Researcher: The target is a bacterial thioesterase superfamily protein.

Target sequence: MTLPVAADFPVLWPIATRWADNDHYGHVNNVVYYSFFDTAVNAWLIQATGVDIRSLSAIGVVAETSCTYHAELSFPEQIQVGIACERLGSRSITYRLAIFRNSRDGLTAAATGRFVHVYVDGSTRKPVAVPEPIRRAVAENLD

Starting minibinder: SNDETITVKIPVEYYPSSDLPPKFEEEAKAKLAADGGLSESIKRQKLEIYAQILKKADALLEAAKARQ

Predicted complex (target, then binder):
Amino acid sequence: MTLPVAADFPVLWPIATRWADNDHYGHVNNVVYYSFFDTAVNAWLIQATGVDIRSLSAIGVVAETSCTYHAELSFPEQIQVGIACERLGSRSITYRLAIFRNSRDGLTAAATGRFVHVYVDGSTRKPVAVPEPIRRAVAENLD
Amino acid sequence: SNDETITVKIPVEYYPSSDLPPKFEEEAKAKLAADGGLSESIKRQKLEIYAQILKKADALLEAAKARQ
């Protein structure tokens, strides 16, 4: 199995680990890796669209997430989340993700994963089309 | 070489109804408890991720509702 490299990802989003992220064994709890993905994708979307996506009438909710764990992380490491688009659908976006850590030989993948966002109307909660600013940002920047 | 993969899927119909979160969470726990192929550690991790996803979605949807 070949791990991805940082160059495989159009976007690298920096995140600092936090003291609270470590479990009592001194490693970032596996559950926290989800929050790294979630933070990076949403922060990138806000930056790339120029809008507070939380204010849109259509809300992206997580329909699926997966994470494959390749190496342990520990506070105070700083990481970079790689973001690429696997699929841009009419009502959904699938992101291909990775977490890169600094090692002696450069950035290496500590985790790989994916997010599936489905867009729903914030009022009715029924699936709707991906908002145009988001569709454009993903199509133009994560190709 | 035994890298572990954790996958959490949330049925799309969960998001149309605010009454689903408590019932759906209990159904998910019951399904995971019946799955003899998963370790206890994996089940716990899935449920924790699940809870975080639901909490974030509820906050976003409540904020959208409040703007109306």

All structures and binding outcomes here are computed predictions, with nothing measured experimentally.

What does I6H/Q52S do to the binder in the first round?

Modeller: It ranks far worse, so the starting design remains the parent sequence. On the binder's strand, H6 keeps the backbone hydrogen bond to target C67 and still rests against target Y69. On its third helix, S52 loses the contact glutamine made with target Y34. Serine may be too short, or histidine too polar beside Y69; the pair doesn't separate them.

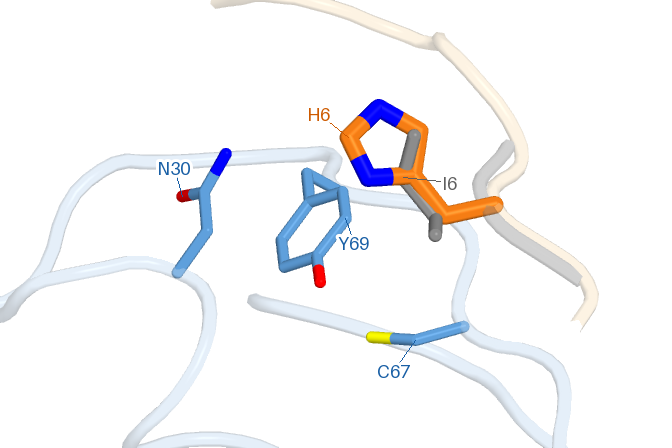
I6H near target N30, C67 and Y69, with the old side chain gray, the new one orange and target residues blue. Only one of the repeated predictions is pictured each time, with dashes for its possible hydrogen bonds; the description keeps to bonds found in a majority of the models.

Researcher: What about Q45N?

Modeller: The ranking is about the same, and the parent stays. The shorter amide still touches target V31 but loses its hydrogen bond to target N30, suggesting that bond contributes little.

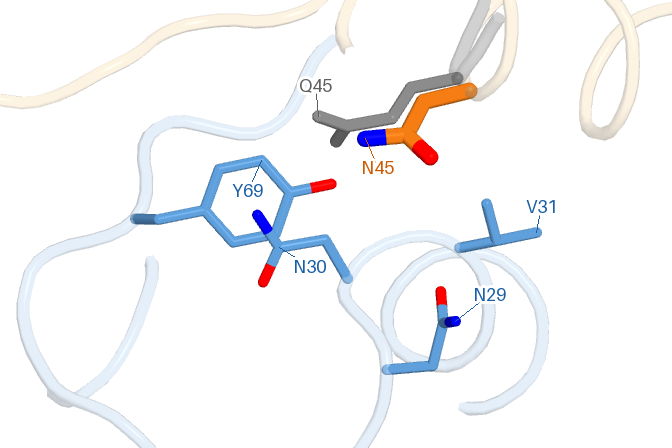
Q45N with target N29, N30, V31 and Y69.

Researcher: And E4V/Q52M?

Modeller: That outperforms the parent in silico and replaces it. V4 keeps the backbone bond to target Y69, M52 lies against target Y34, and binder T7 gains a hydrogen bond to target S66. Methionine's long, nonpolar chain plausibly suits an aromatic ring, though valine's preference for extended backbones could also help.

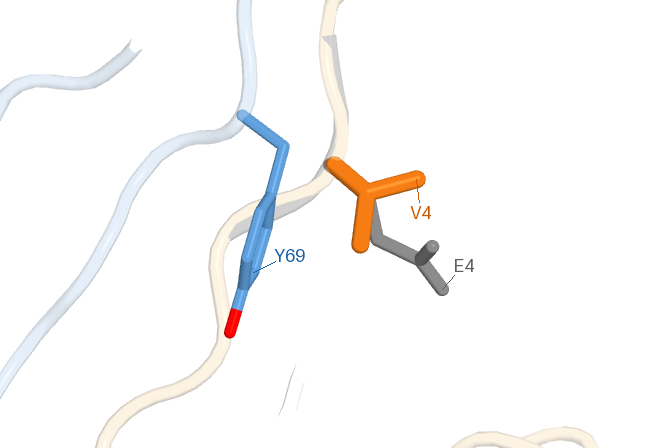
E4V beside target Y69.

Researcher: How does D19K/R67W fare?

Modeller: It underperforms by a wide margin and is dropped. Binder position 19 has no lasting target contact either way. W67 still meets target S55 but loses arginine's hydrogen bonds to the backbone of target R54 and L56. Binder E62 also loses its salt bridge to target R125. Those losses are plausible causes, though the charge reversal at 19 may contribute.

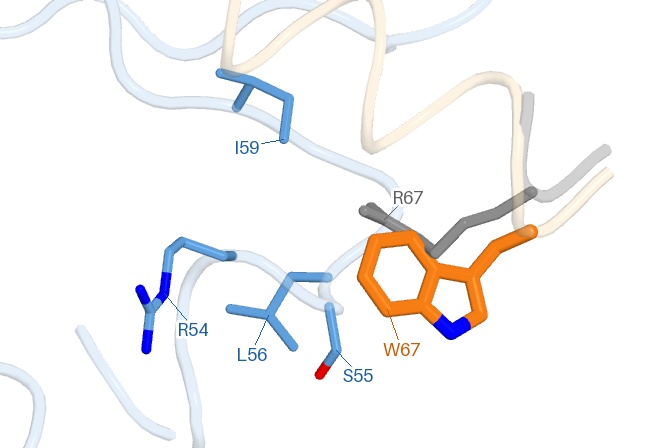
R67W with target R54, S55, L56 and I59.

Researcher: What happens with V8L/P21L?

Modeller: It ranks better and becomes the parent sequence. L8 keeps the strand's backbone bond to target T65 and now nestles against that residue too. L21, in the second helix, grazes target R125, where proline had no stable contact. Binder T7 loses its contact with target E64 and its bond to S66. Either fuller packing or a more regular helix could explain the gain.

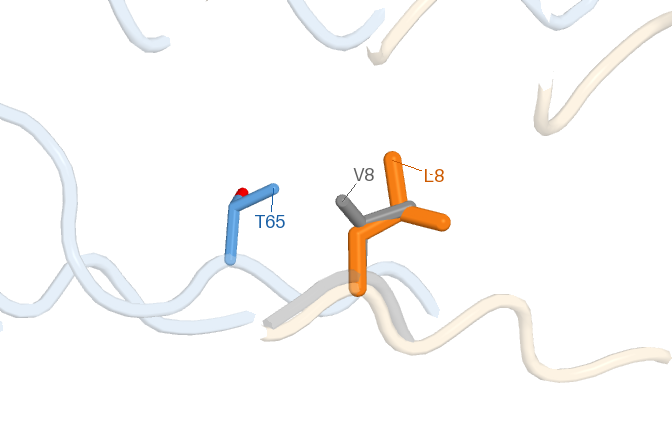
V8L beside target T65.

Researcher: What does I10M/Y15L give?

Modeller: A worse ranking, so neither is kept. M10 retains the backbone bond to target A63 and adds side-chain contact, while binder A57 reaches target V61. L15, in the first helix, still touches V61 but has no hydroxyl to bond with the backbone of target V62. That loss may outweigh the added packing.

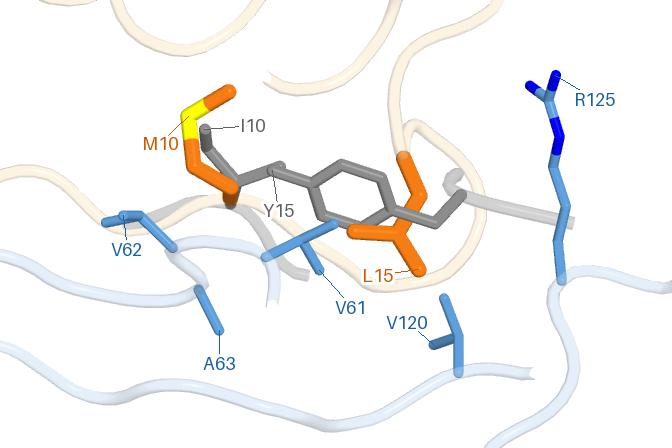
Y15L and I10M with target V61, V62, A63, V120 and R125.

Researcher: And K65R?

Modeller: It ranks level with the parent, which stays. Lysine only brushes target G122, and arginine puts its positive charge near target R125 at no evident cost. This position seems peripheral.

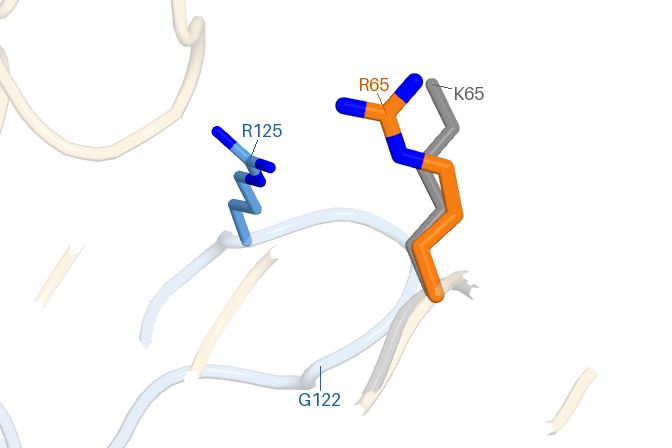
K65R with target G122 and R125.

Researcher: How about K9Y/Q45N?

Modeller: The ranking hardly moves, and neither is adopted. Y9 leans on target E64 as lysine did, and binder Y15 adds contact with target V62. N45 again gives up the bond to target N30, reinforcing the idea that it is dispensable.

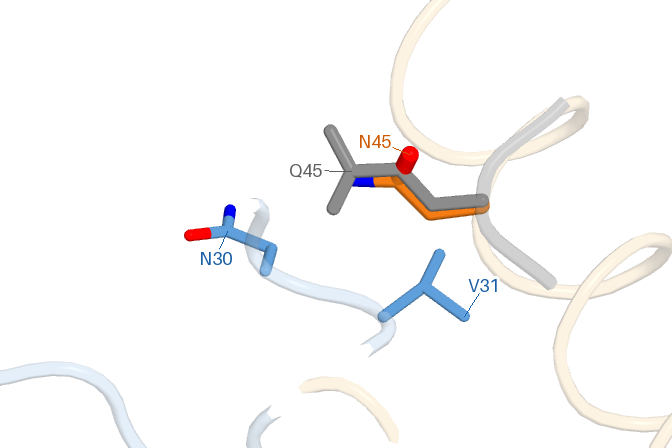
Q45N with target N30 and V31.

Researcher: What comes of K56Y/D58L?

Modeller: The pair underperforms in silico and is set aside. Y56 replaces a salt bridge to target D38 with a glancing contact, and L58 loses aspartate's faint contact with target R125. Binder L60 gains contact with target R54. Both mutations remove a charge complementary to a target neighbour, which may explain the decline.

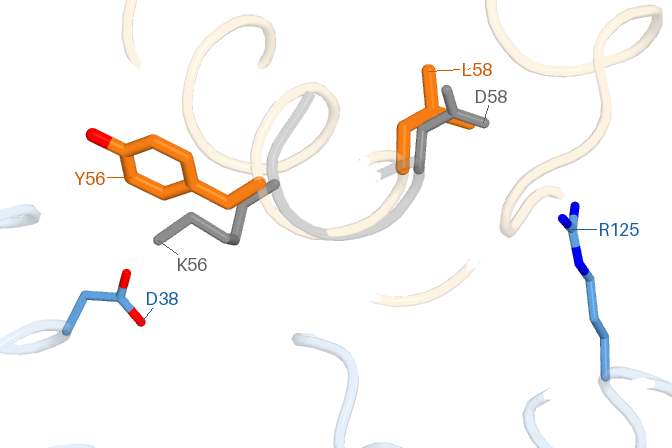
K56Y and D58L with target D38 and R125.

Researcher: And K56F/L61I?

Modeller: This ranks worse, leaving the parent in place. F56 cannot form the salt bridge to target D38. I61 stays against target R125 but loses target I59, as does binder A64, and the E62 salt bridge to R125 disappears. New contacts, including a hydrogen bond from binder P16's backbone to R125, apparently don't compensate. Either mutation could be responsible.

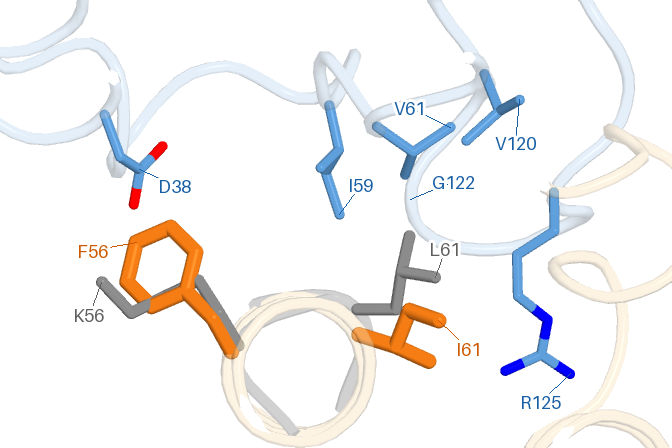
L61I and K56F with target D38, I59, V61, V120, G122 and R125.

Researcher: Where does K9D/Q68T land?

Modeller: About even with the parent, so it isn't carried forward. D9 puts a negative charge near target E64, and T68 only skims target S123, where glutamine sat snugly. Binder Y15 and L60 gain contacts with target V62 and R54, respectively. Both mutated positions look tolerant, unless those gains mask a cost.

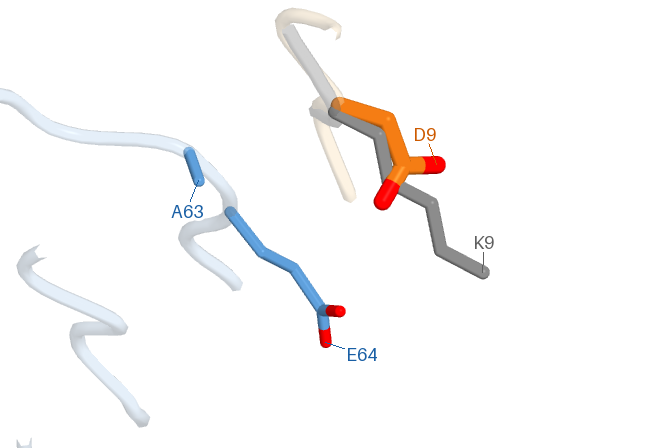
K9D with target A63 and E64.

Researcher: What does P16A do?

Modeller: It outperforms the parent and takes its place. Like proline, alanine makes only light contact with target T124 and R125. However, binder S18 gains a hydrogen bond to R125, and Y15 settles against target V62. The benefit is probably indirect: removing proline's constraint may let this helical stretch sit better.

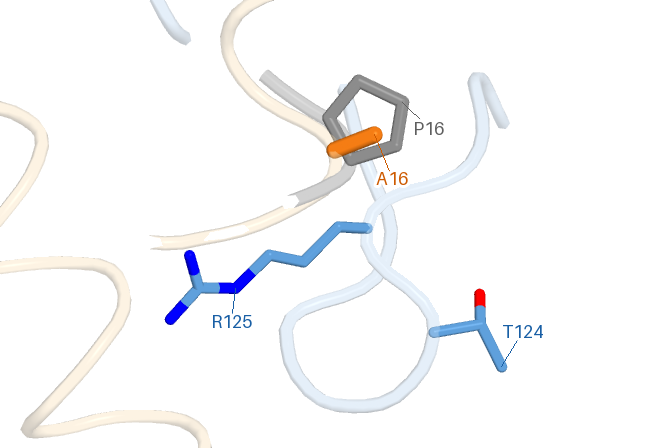
P16A with target T124 and R125.

Researcher: How does L61Q/R67V compare?

Modeller: It ranks worse and is discarded. Q61 keeps contact with target R125, but both it and binder A64 lose target I59. V67 leaves the interface, giving up the bonds to the target's R54 and L56 backbone, and binder S18 loses its bond to R125. Binder M52 reaches target V31, and K56 regains a salt bridge to D38 that the parent lacks. The losses echo earlier rounds at 61 and 67, though neither position is tested alone.

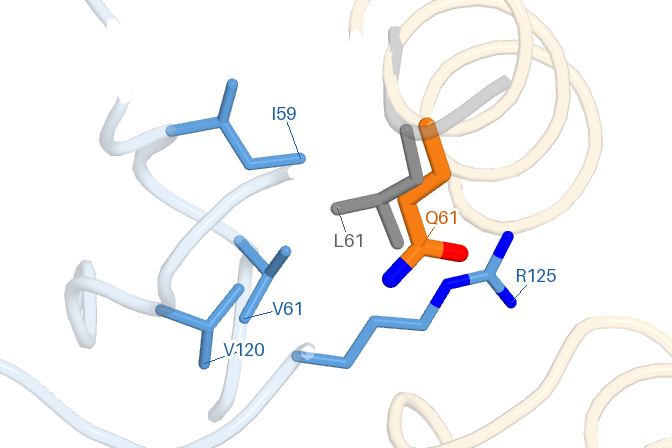
L61Q with target I59, V61, V120 and R125.

Researcher: And T7E/A64F?

Modeller: There is no real change in rank, so the parent stands. E7 touches target S66 as threonine did. F64 extends alanine's contacts with target I59 and G122 to S57 and S123, but binder R67 loses its contact with target S55 and its bond to L56. The ring may simply trade one interaction for another.

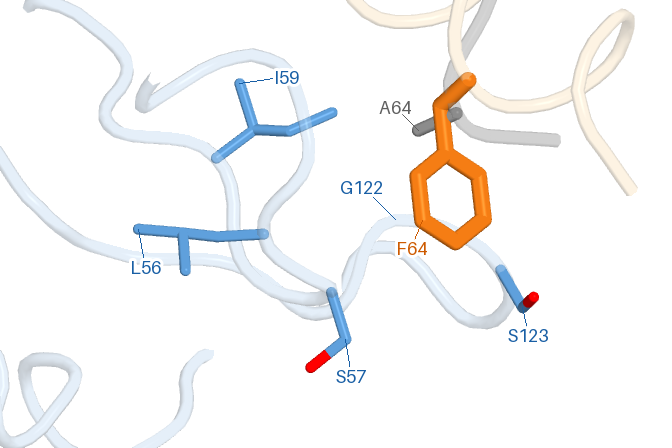
A64F with target L56, S57, I59, G122 and S123.

Researcher: What about K9Q/I49V?

Modeller: It performs about as well in silico and is not retained. Q9 adds a hydrogen bond to target E64, while binder V4 loses its packing against target Y69. V49 still reaches target V31 and Y34, so a slightly smaller hydrophobic side chain seems sufficient.

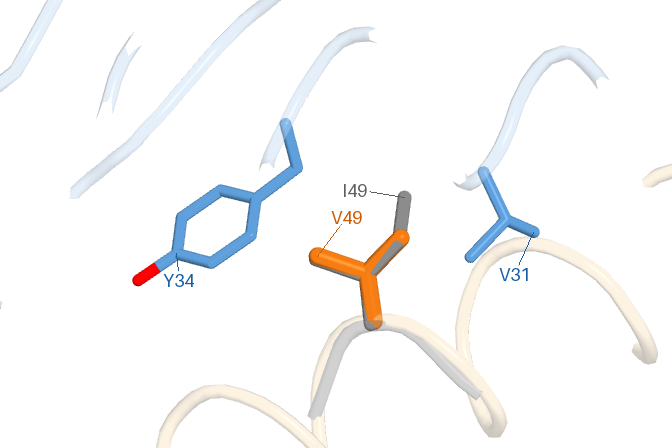
I49V with target V31 and Y34.

Researcher: What is the result for D3N/I53H?

Modeller: It underperforms the parent and is dropped. N3 keeps its hydrogen bond to target H70 but packs less against it. H53 holds on to target V62 while exchanging Y34 for D38 and F115, and binder I6 and L8 pick up contacts with Y34. A polar ring may suit this largely hydrophobic patch poorly, though D3N could share the blame.

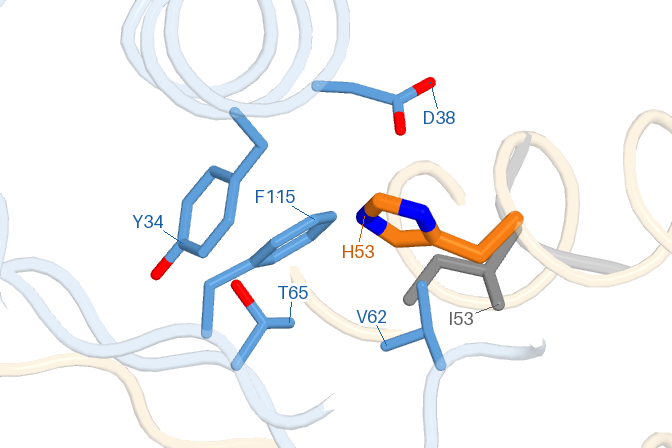
I53H with target Y34, D38, V62, T65 and F115.

Researcher: Which design comes out best overall?

Modeller: The one carrying E4V/V8L/P16A/P21L/Q52M. It ranks far better than the start, and its interface is predicted with confidence.

Final sequence: SNDVTITLKIPVEYYASSDLLPKFEEEAKAKLAADGGLSESIKRQKLEIYAMILKKADALLEAAKARQ

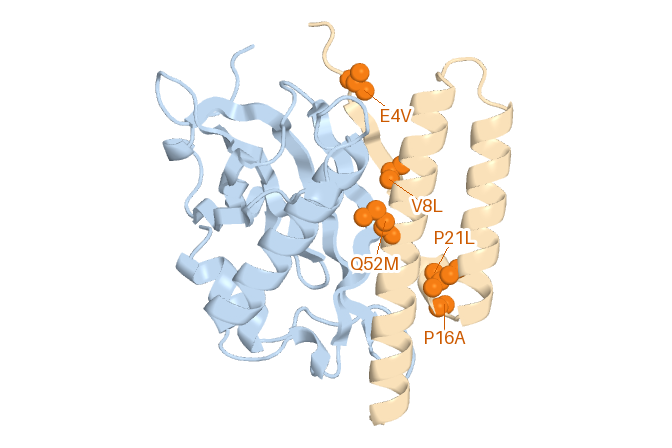
The final complex, with the target pale blue, the binder pale orange and side chains that differ from the start as orange spheres.

Researcher: So what does this target want from a binder?

Modeller: The predictions favor a strand whose backbone, at binder positions 4, 6, 8 and 10, pairs with target Y69, C67, T65 and A63. The best design has hydrophobic side chains at all of these. Position 9 tolerates varied chemistry.

Along the third helix, they favor nonpolar residues at binder 49, 52 and 53 against target V31, Y34 and V62, and leucine at 61 against target I59. Around these, they favor keeping binder Y15 and R67 for hydrogen bonds to the target backbone, and E62 opposite target R125. Alanine is preferred to proline at 16, the only gain traced to a single mutation.

The predictions argue against histidine at binder 6 or 53, serine at 52, aromatics at 56, and replacing Y15, L61 or R67. Each of those warnings comes from paired mutations, so individual blame is uncertain. Extra contacts alone, as with F64 or Q9, need not improve predicted binding.